# Antibody Fv designs against a carrier domain-containing protein from Gammaproteobacteria

Target sequence: MTEQYQELVDWVITKKKLPVDFSLDQDLVDSGILDSLFFVEYVLMIQELSGKEIEVGEELLESTRSLTKVKTNFFQ

Starting Fv, with each chain numbered sequentially: VH: EVQLVQSGRGLVRPGGSLRLSCAASGFTDSYIKFSWVRQGPGMGLEWVSTIGESVGLTYYVDSVKGRFTISRDNSKDTLFLHMTSLRAEDTAVYYCAKILRDYSSGRYSVSWGQGTLVTVSS VL: DIVMTQSPSTLSASVGDRVTITCRASQSISNYLAWYQQKPGKAPKLLMYKASTLETGVPSRFSGSGSGTEFTLTISSLQTDDFATYYCQKSIGLRLTFGPGTKVEIK

Folding the sequences together gives this model.
């Protein structure tokens, strides 16, 4: 899980052109980093790298809104 | 259409150092990883190292860890493998590989360099 | 680290034969397995990815199956161009480990 999570972080930083020292705790929704088009790609990437299915619903956004939350919820 | 052009041959004594390069062309908006893969005389393919795109994310096979350093210069589209403390068992053809992955299109592709022979011999 | 193995190490076959090569991973890699073909003196060529998706230009006689820890590459009717060495590779993550290879030789 560690290498797959690190790849997810590298991918997000690359795709959204974020600083390499970007805070993993930063809210990706309120910052505007997770726009609607990127969010679809982001969820698919989390599913592939974690090997877990993500249920579409109210909790989807909350469980994925920071990279720390993604680690906690999908990459133990 | 993506071309990877590698440096020429290397002949070096045990304990020596060598830097391999691999020039890539045709950058895209897709996420790209690079790897070095080697093949000893009469041997199979061995993954050596991988580098991610942005955060200096690098991984190495155990036998080269601490001796080899992978790096990339995205401004010049160039991949490097800096090798130190070379041993006879490092003798191989070294291939660079460009790995492109795009979830939105489902595209996955691998492009290869032509190979660079590294000979470590007394 | 994940260890990849292949069987058989060498396979002798005739044109027209059905050829099956097996790859095993020491831990589940879901369907993230790639197959490569390599001929002497050449760089490897990607045949398929995600266990069963053929790369562009690869003939339909090649097929792949499996998930988890066991995977197969099948050539339904071997052609002269298919005599080569075949490698499986874990294609998820950053440690992109190869299997040891299977050499397909003319009988």
């Amino acid at each position: 899980m560690t290498e797959q999570y690190q790849e997810l972080v590298d991918w997000v930083i690359t795709k959204k052109k974020l600083p390499v020292d970007f805070s993993l705790d930063q809210d990706l929704v309120d910052s505007g980093i997770l726009d609607s088009l990127f969010f679809v790609e982001y969820v698919l990437m989390i599913q592939e790298l974690s090997g877990k299915e993500i249920e579409v619903g109210e909790e989807l956004l909350e469980s994925t809104r920071s990279l720390t939350k993604v680690k906690t919820n999908f990459f133990q | 259409e993506v071309q990877l052009v590698q440096s020429g041959r290397g002949l070096v004594r045990p304990g020596g150092s060598l830097r391999l390069s691999c020039a890539a062309s045709g950058f895209t908006d897709s996420y790209i990883k690079f790897s070095w893969v080697r093949q000893g005389p009469g041997m199979g393919l061995e993954w050596v190292s991988t580098i991610g795109e942005s955060v200096g994310l690098t991984y190495y096979v155990d036998s080269v860890k601490g001796r080899f350093t992978i790096s990339r210069d995205n401004s010049k589209d160039t991949l490097f493998l800096h090798m130190t403390s070379l041993r006879a068992e490092d003798t191989a053809v070294y291939y660079c590989a460009k790995i492109l992955r795009d979830y939105s299109s489902g595209r996955y592709s691998v492009s290869w360099g032509q190979g660079t022979l590294v000979t470590v011999s007394s | 680290d994940i260890v990849m193995t292949q069987s058989p190490s060498t396979l002798s076959a005739s044109v027209g034969d059905r050829v099956t090569i097996t790859c095993r991973a020491s831990q589940s890699i879901s369907n993230y397995l790639a197959w490569y073909q390599q001929k002497p003196g050449k760089a490897p060529k990607l045949l398929m990815y995600k266990a069963s998706t053929l790369e562009t230009g690869v003939p339909s006689r090649f097929s792949g199956s499996g998930s988890g820890t066991e995977f197969t590459l099948t050539i339904s009717s071997l052609q002269t161009d298919d005599f080569a060495t075949y490698y499986c590779q874990k294609s998820i993550g950053l440690r992109l480990t190869f299997g040891p290879g299977t050499k397909v030789e003319i009988k």

All structures and binding outcomes here are computational estimates, and none has been measured.

Design 1. Heavy-chain E53V is predicted to impair binding severely. In the starting design, this CDR-H2 glutamate rests against target T14 and hydrogen bonds through its backbone to target D10. The mutant cannot be placed reliably on the target, so its contacts are unknown. Valine keeps the backbone groups, but its branching close to the main chain may disturb the loop shape that presents them.

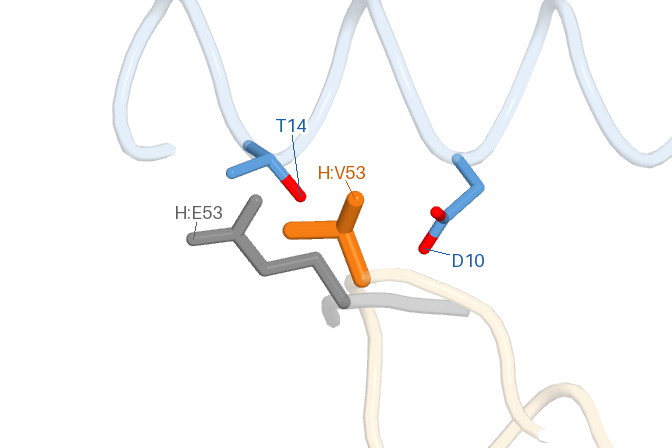
Heavy-chain E53V beside target D10 and T14, with the old side chain in gray, the new one in orange and target residues in blue. Throughout, dashed lines are the polar contacts of just the one model drawn; the text counts only contacts that most of the models share.

Design 2. Heavy-chain L57P and R101Y together greatly underperform the starting design in silico. Heavy-chain L57 lies against target Q6, while R101 in CDR-H3 forms salt bridges with target E7 and E48. No dependable complex emerges after the change. Proline restricts the backbone and tyrosine removes a positive charge facing acidic residues, so either could be responsible.

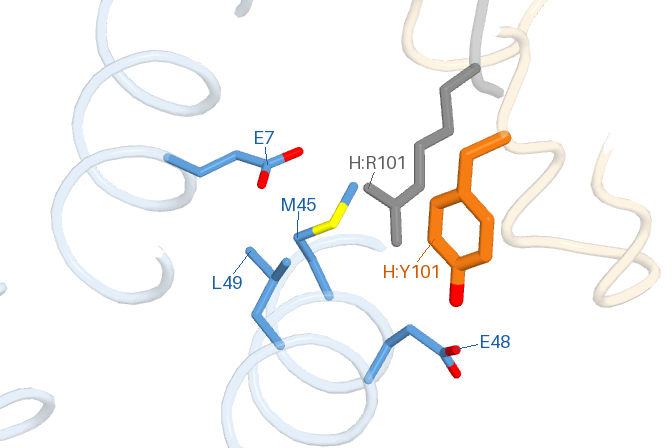
Heavy-chain R101Y with target E7, M45, E48 and L49.

Design 3. With heavy-chain S54E, the Fv is predicted to bind much worse. The serine hydrogen bonds to target T14 and sits against it, while its backbone bonds to target D10. The mutant has no convincing binding mode. A plausible reason is that glutamate brings a longer, negatively charged side chain close to that aspartate.

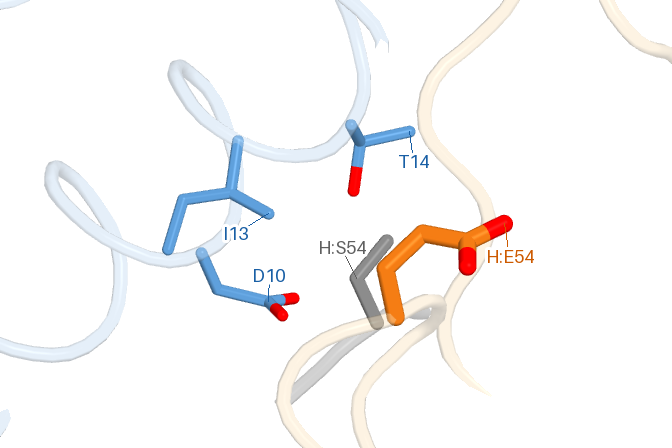
Heavy-chain S54E with target D10, I13 and T14.

Design 4. Combining heavy-chain V55I and L57M with light-chain K50I is predicted to diminish binding sharply. Heavy-chain V55 nestles against target D10, I13 and V20, heavy-chain L57 meets target Q6, and light-chain K50 forms a salt bridge with target E48. The new complex is too uncertain to interpret. Both heavy-chain mutations are conservative, which makes the lost lysine charge the leading suspect, although it is not tested alone.

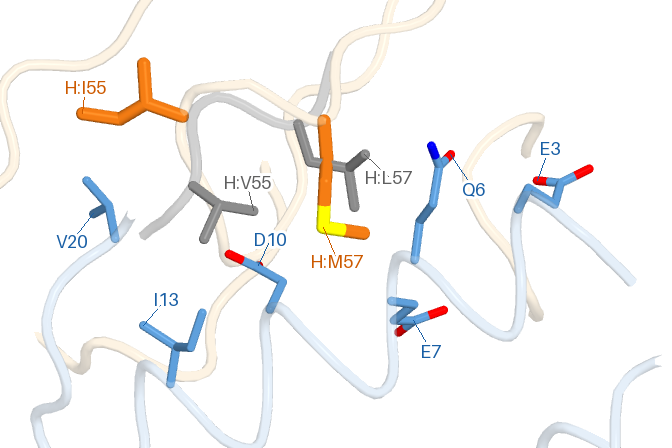
Heavy-chain V55I and L57M, laid onto the earlier design's pose, with target E3, Q6, E7, D10, I13 and V20.

Design 5. Heavy-chain R101G is predicted to be very harmful. Glycine cannot replace the arginine's salt bridges to target E7 and E48, and the Fv no longer finds a credible position. This single mutation suggests that the starting arrangement relies on the arginine, probably for its charge and perhaps for the shape of CDR-H3. Losing that side chain could also account for design 2.

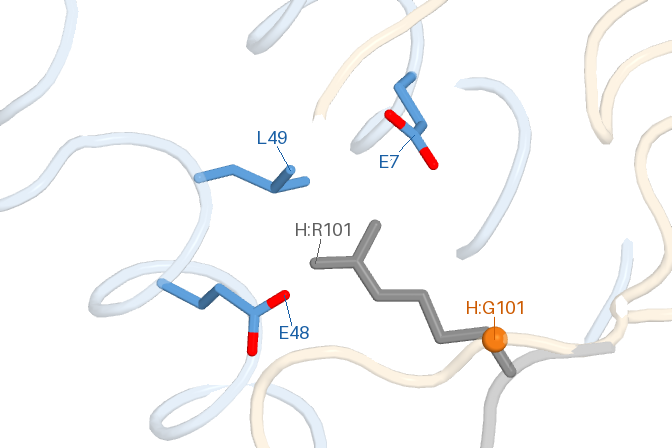
Heavy-chain R101G, laid onto the earlier design's pose, with target E7, E48 and L49.

Design 6. The pair heavy-chain L57G and light-chain L94S is predicted to bind far worse than the starting design. The heavy-chain leucine contacts target Q6, and the light-chain leucine, in CDR-L3, uses its backbone to hydrogen bond to target E3. The mutant's placement is unresolved. Glycine removes a contacting side chain and may loosen CDR-H2, whereas serine could in principle keep the backbone bond, but their effects cannot be separated here.

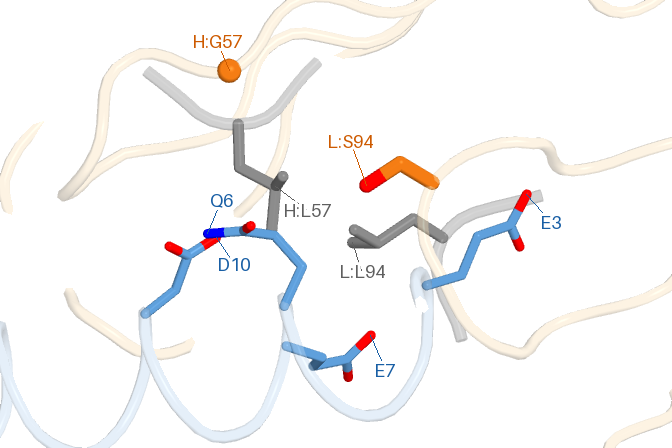
Heavy-chain L57G and light-chain L94S with target E3, Q6, E7 and D10.

Design 7. Heavy-chain Y31W, G52K and S104W are predicted to impair binding heavily. Y31, in heavy-chain CDR-H1, fits against target E7, D10, W11 and T14 and hydrogen bonds to D10. Heavy-chain G52 and S104 only graze target D10 and E41, respectively. No trustworthy complex is obtained. Every replacement is larger, so crowding is possible, and tryptophan also lacks the tyrosine hydroxyl.

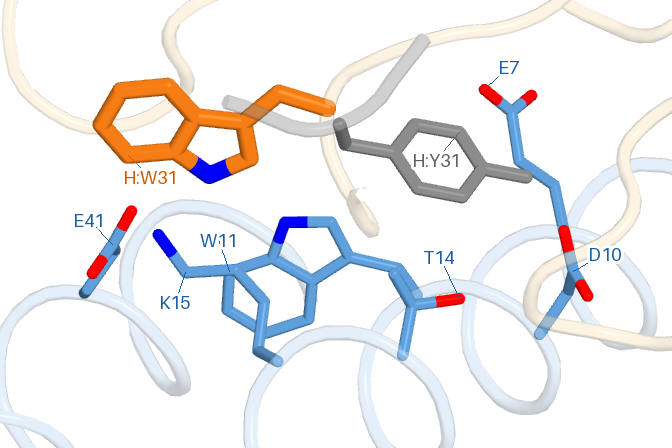
Heavy-chain Y31W, laid onto the earlier design's pose, with target E7, D10, W11, T14, K15 and E41.

Design 8. On its own, heavy-chain Y31D underperforms by a wide margin in silico, again leaving the binding mode undetermined. Aspartate gives up the broad ring that covers target W11 and T14, and it would put a negative charge near target E7 and D10. Both lost surface and repulsion probably contribute.

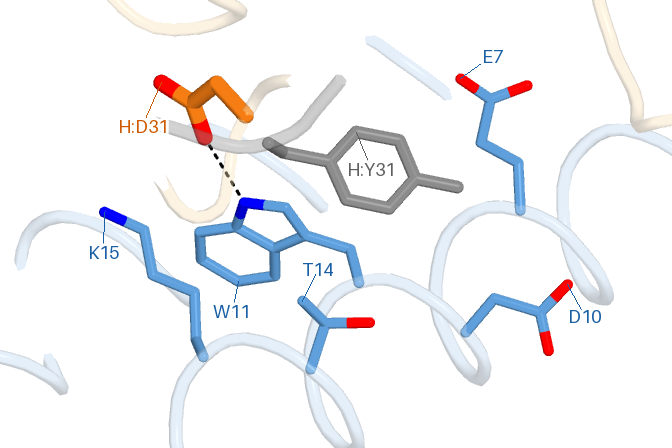
Heavy-chain Y31D with target E7, D10, W11, T14 and K15.

Design 9. Heavy-chain S30D with light-chain Y32G is predicted to improve binding. Where the serine has no consistent contact, the aspartate reaches target K15 and forms a salt bridge. The light-chain glycine gives up the tyrosine's contact with target E48, while the backbone of light-chain G93 gains a hydrogen bond to target E7. The new charge pair is an appealing explanation, though neither mutation is isolated. Both carry forward into the best design so far.

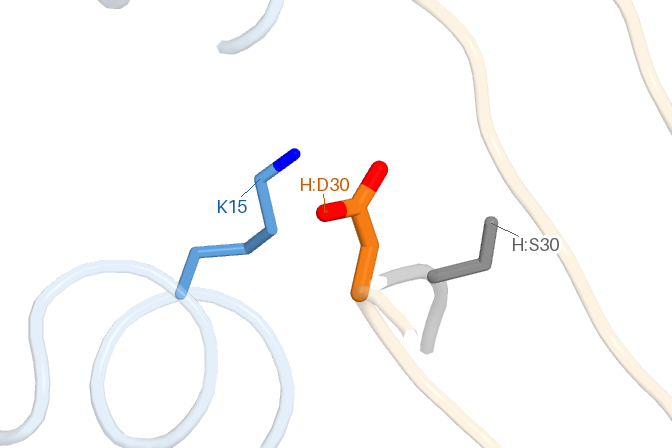
Heavy-chain S30D with target K15.

Design 10. Adding heavy-chain S54N and light-chain G32Y and L94S is predicted to boost binding further. The restored light-chain tyrosine hydrogen bonds to both the side chain and the backbone of target E48. Heavy-chain N54 trades the serine's contacts with target D10, I13 and T14 for a hydrogen bond to the backbone of target L18. Light-chain S94 loses the backbone bond to target E3 and only brushes the surface, so the serine also present in design 6 can be accommodated in this setting. The Fv shifts: heavy-chain L57 now meets target D10 and V20, heavy-chain Y59 hydrogen bonds to D10, and heavy-chain Y31 lets go of target E7 and D10. The gain belongs to the combination, which becomes the best design so far.

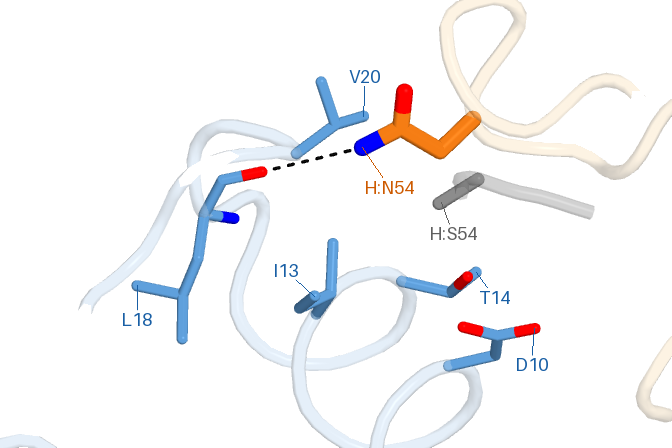
Heavy-chain S54N with target D10, I13, T14, L18 and V20.

Design 11. Heavy-chain G56D and L57N are predicted to be strongly harmful relative to design 10. The glycine just skims target V20, and the leucine lies against target D10 and V20. Afterward both new residues, along with heavy-chain N54, contact V20, and position 57 loses D10. Surrounding a hydrophobic valine with polar groups probably costs hydration without supplying good hydrogen-bond partners. The loop may also miss the flexibility of glycine.

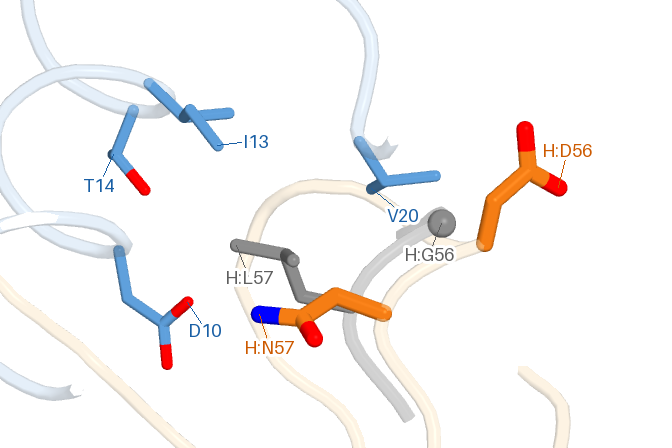
Heavy-chain L57N and G56D with target D10, I13, T14 and V20.

Design 12. Heavy-chain G52I outperforms design 10 in silico. The glycine makes no lasting contact, whereas isoleucine settles against target D10 and T14. Heavy-chain V55 gains contact with target I13 and T14, and heavy-chain Y31 returns to target E7, although heavy-chain N54 loses its bond to target L18. Isoleucine appears to fill unused space along the target helix. The lysine in design 7 differs in length and charge and comes with other mutations in an earlier pose, so it says little about that space. G52I is kept in the best design so far.

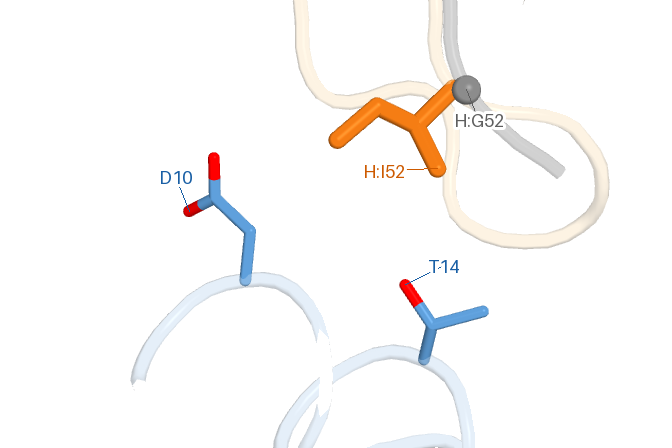
Heavy-chain G52I with target D10 and T14.

Design 13. Against design 12, heavy-chain K33R, I52V and E53T are predicted to diminish binding greatly. The Fv adopts a different pose, in which the arginine keeps the lysine's salt bridge to target E7 and also pairs with target E48. The shorter valine loses target D10 and T14 and only glances off E7, and the threonine loses the glutamate's faint contact with T14. The added charge pairing evidently does not compensate, perhaps because CDR-H2 fits the helix less closely.

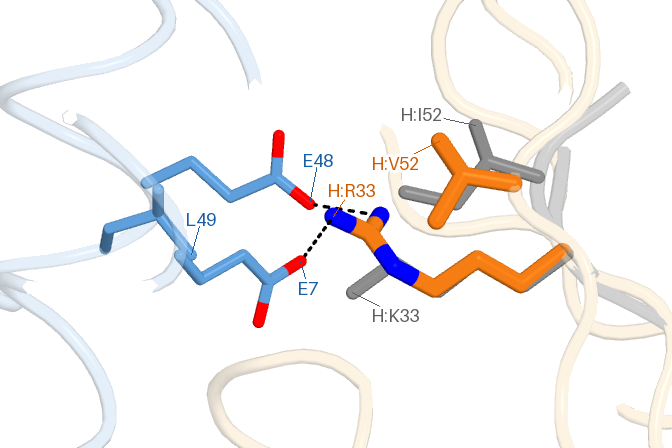
Heavy-chain K33R and I52V, with the old binder laid onto the new pose, near target E7, E48 and L49.

Design 14. Heavy-chain Y31S and Y103H with light-chain S94N are predicted to bind much worse than design 12. Heavy-chain Y31 covers target E7, W11 and T14, and heavy-chain Y103 hydrogen bonds to E7 while lying against it and target M45, E48 and L49. In the altered pose, the new serine is out of contact and the histidine makes only slight contact with target L44 and E48. Light-chain N94 engages target E7 more closely than its predecessor engaged anything, with side-chain and backbone hydrogen bonds, but this seems a poor trade for the tyrosine rings.

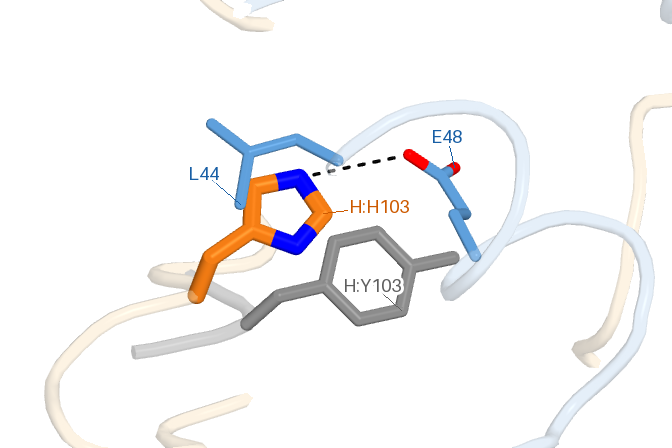
Heavy-chain Y103H, with the old binder laid onto the new pose, near target L44 and E48.

Design 15. Heavy-chain Y103Q with light-chain S30D is predicted to impair binding substantially. The Fv reorients, and the glutamine only skirts target Q47, E48 and E53, leaving the tyrosine's site by target E7, M45 and L49. Light-chain position 30 moves from a marginal contact with target Q4 to resting on target M1. As in design 14, a smaller polar residue seems unable to cover the hydrophobic patch, though the added negative charge may also matter.

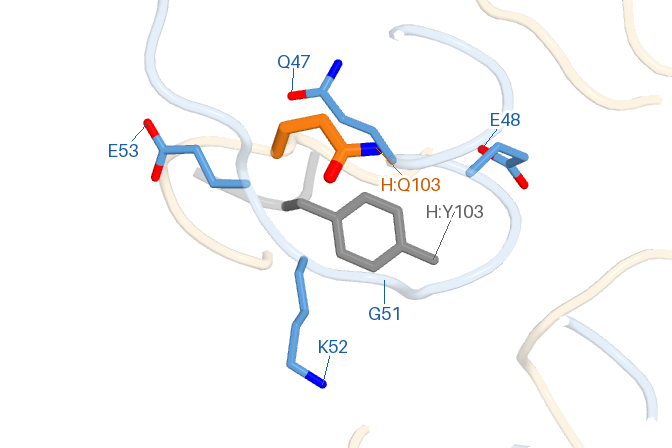
Heavy-chain Y103Q, with the old binder laid onto the new pose, near target Q47, E48, G51, K52 and E53.

Design 16. Heavy-chain Y31H falls far short of design 12 in silico. The tyrosine's contacts with target E7, W11 and T14 disappear, and the histidine finds no stable partner in a different pose. Since this is the only mutation, a smaller, more polar ring appears insufficient. Together with the tryptophan, aspartate and serine designs, it suggests that the site suits tyrosine's particular size and shape.

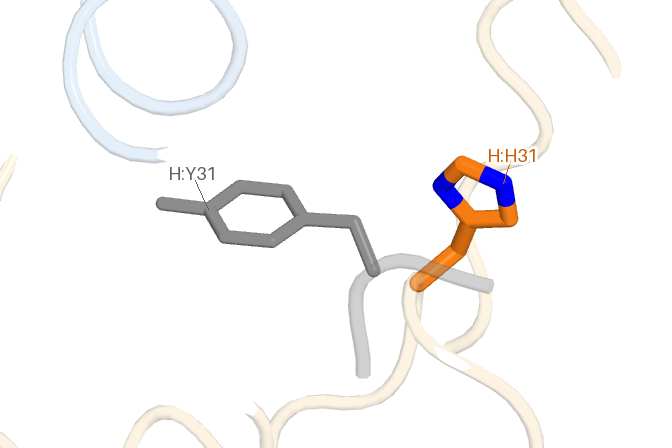
Heavy-chain Y31H, with the old binder laid onto the new pose and no target residue close enough to be drawn.

Design 12 is the best overall, with a confidently modelled interface, and is predicted to bind far better than the starting design. It carries heavy-chain S30D, G52I and S54N and light-chain L94S, with light-chain Y32 restored.

Final sequence: VH: EVQLVQSGRGLVRPGGSLRLSCAASGFTDDYIKFSWVRQGPGMGLEWVSTIIENVGLTYYVDSVKGRFTISRDNSKDTLFLHMTSLRAEDTAVYYCAKILRDYSSGRYSVSWGQGTLVTVSS VL: DIVMTQSPSTLSASVGDRVTITCRASQSISNYLAWYQQKPGKAPKLLMYKASTLETGVPSRFSGSGSGTEFTLTISSLQTDDFATYYCQKSIGSRLTFGPGTKVEIK

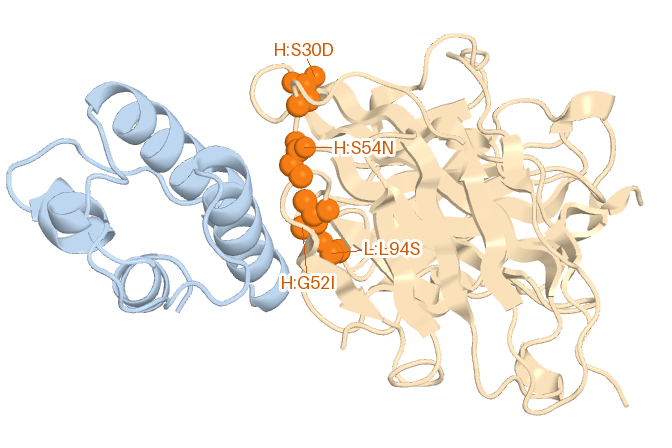
The whole final complex, with the target in pale blue, the binder in pale orange and side chains that differ from the start as orange spheres.

The predictions favor a binder that covers the target's helical surface with aromatic and aliphatic side chains while pairing with its acidic residues. Tyrosine is preferred at heavy-chain 31, over target E7, W11 and T14, and apparently at heavy-chain 103, against target E7, M45, E48 and L49. In CDR-H2, heavy-chain I52, V55 and L57 supply hydrophobic contact along target D10, I13, T14 and V20. Light-chain I92 does the same by target E3, Q4 and E7. Single mutations support heavy-chain Y31 and I52 most directly.

Around these contacts, the favored model pairs heavy-chain K33 with target E7, light-chain K50 with target E48 and light-chain K90 with target E3. The tyrosines at heavy-chain 59 and light-chain 32 hydrogen bond to target D10 and E48, respectively. Heavy-chain R101 is worth keeping given its role in the starting pose, although neither it nor heavy-chain D30 is among the main final contacts.

The predictions argue against shrinking heavy-chain Y31 or Y103, replacing heavy-chain E53 with a β-branched residue, placing acidic side chains near target E7 and D10, or crowding target V20 with polar groups. An extra salt bridge or hydrogen bond is not expected to repay the loss of close aromatic and hydrophobic contact.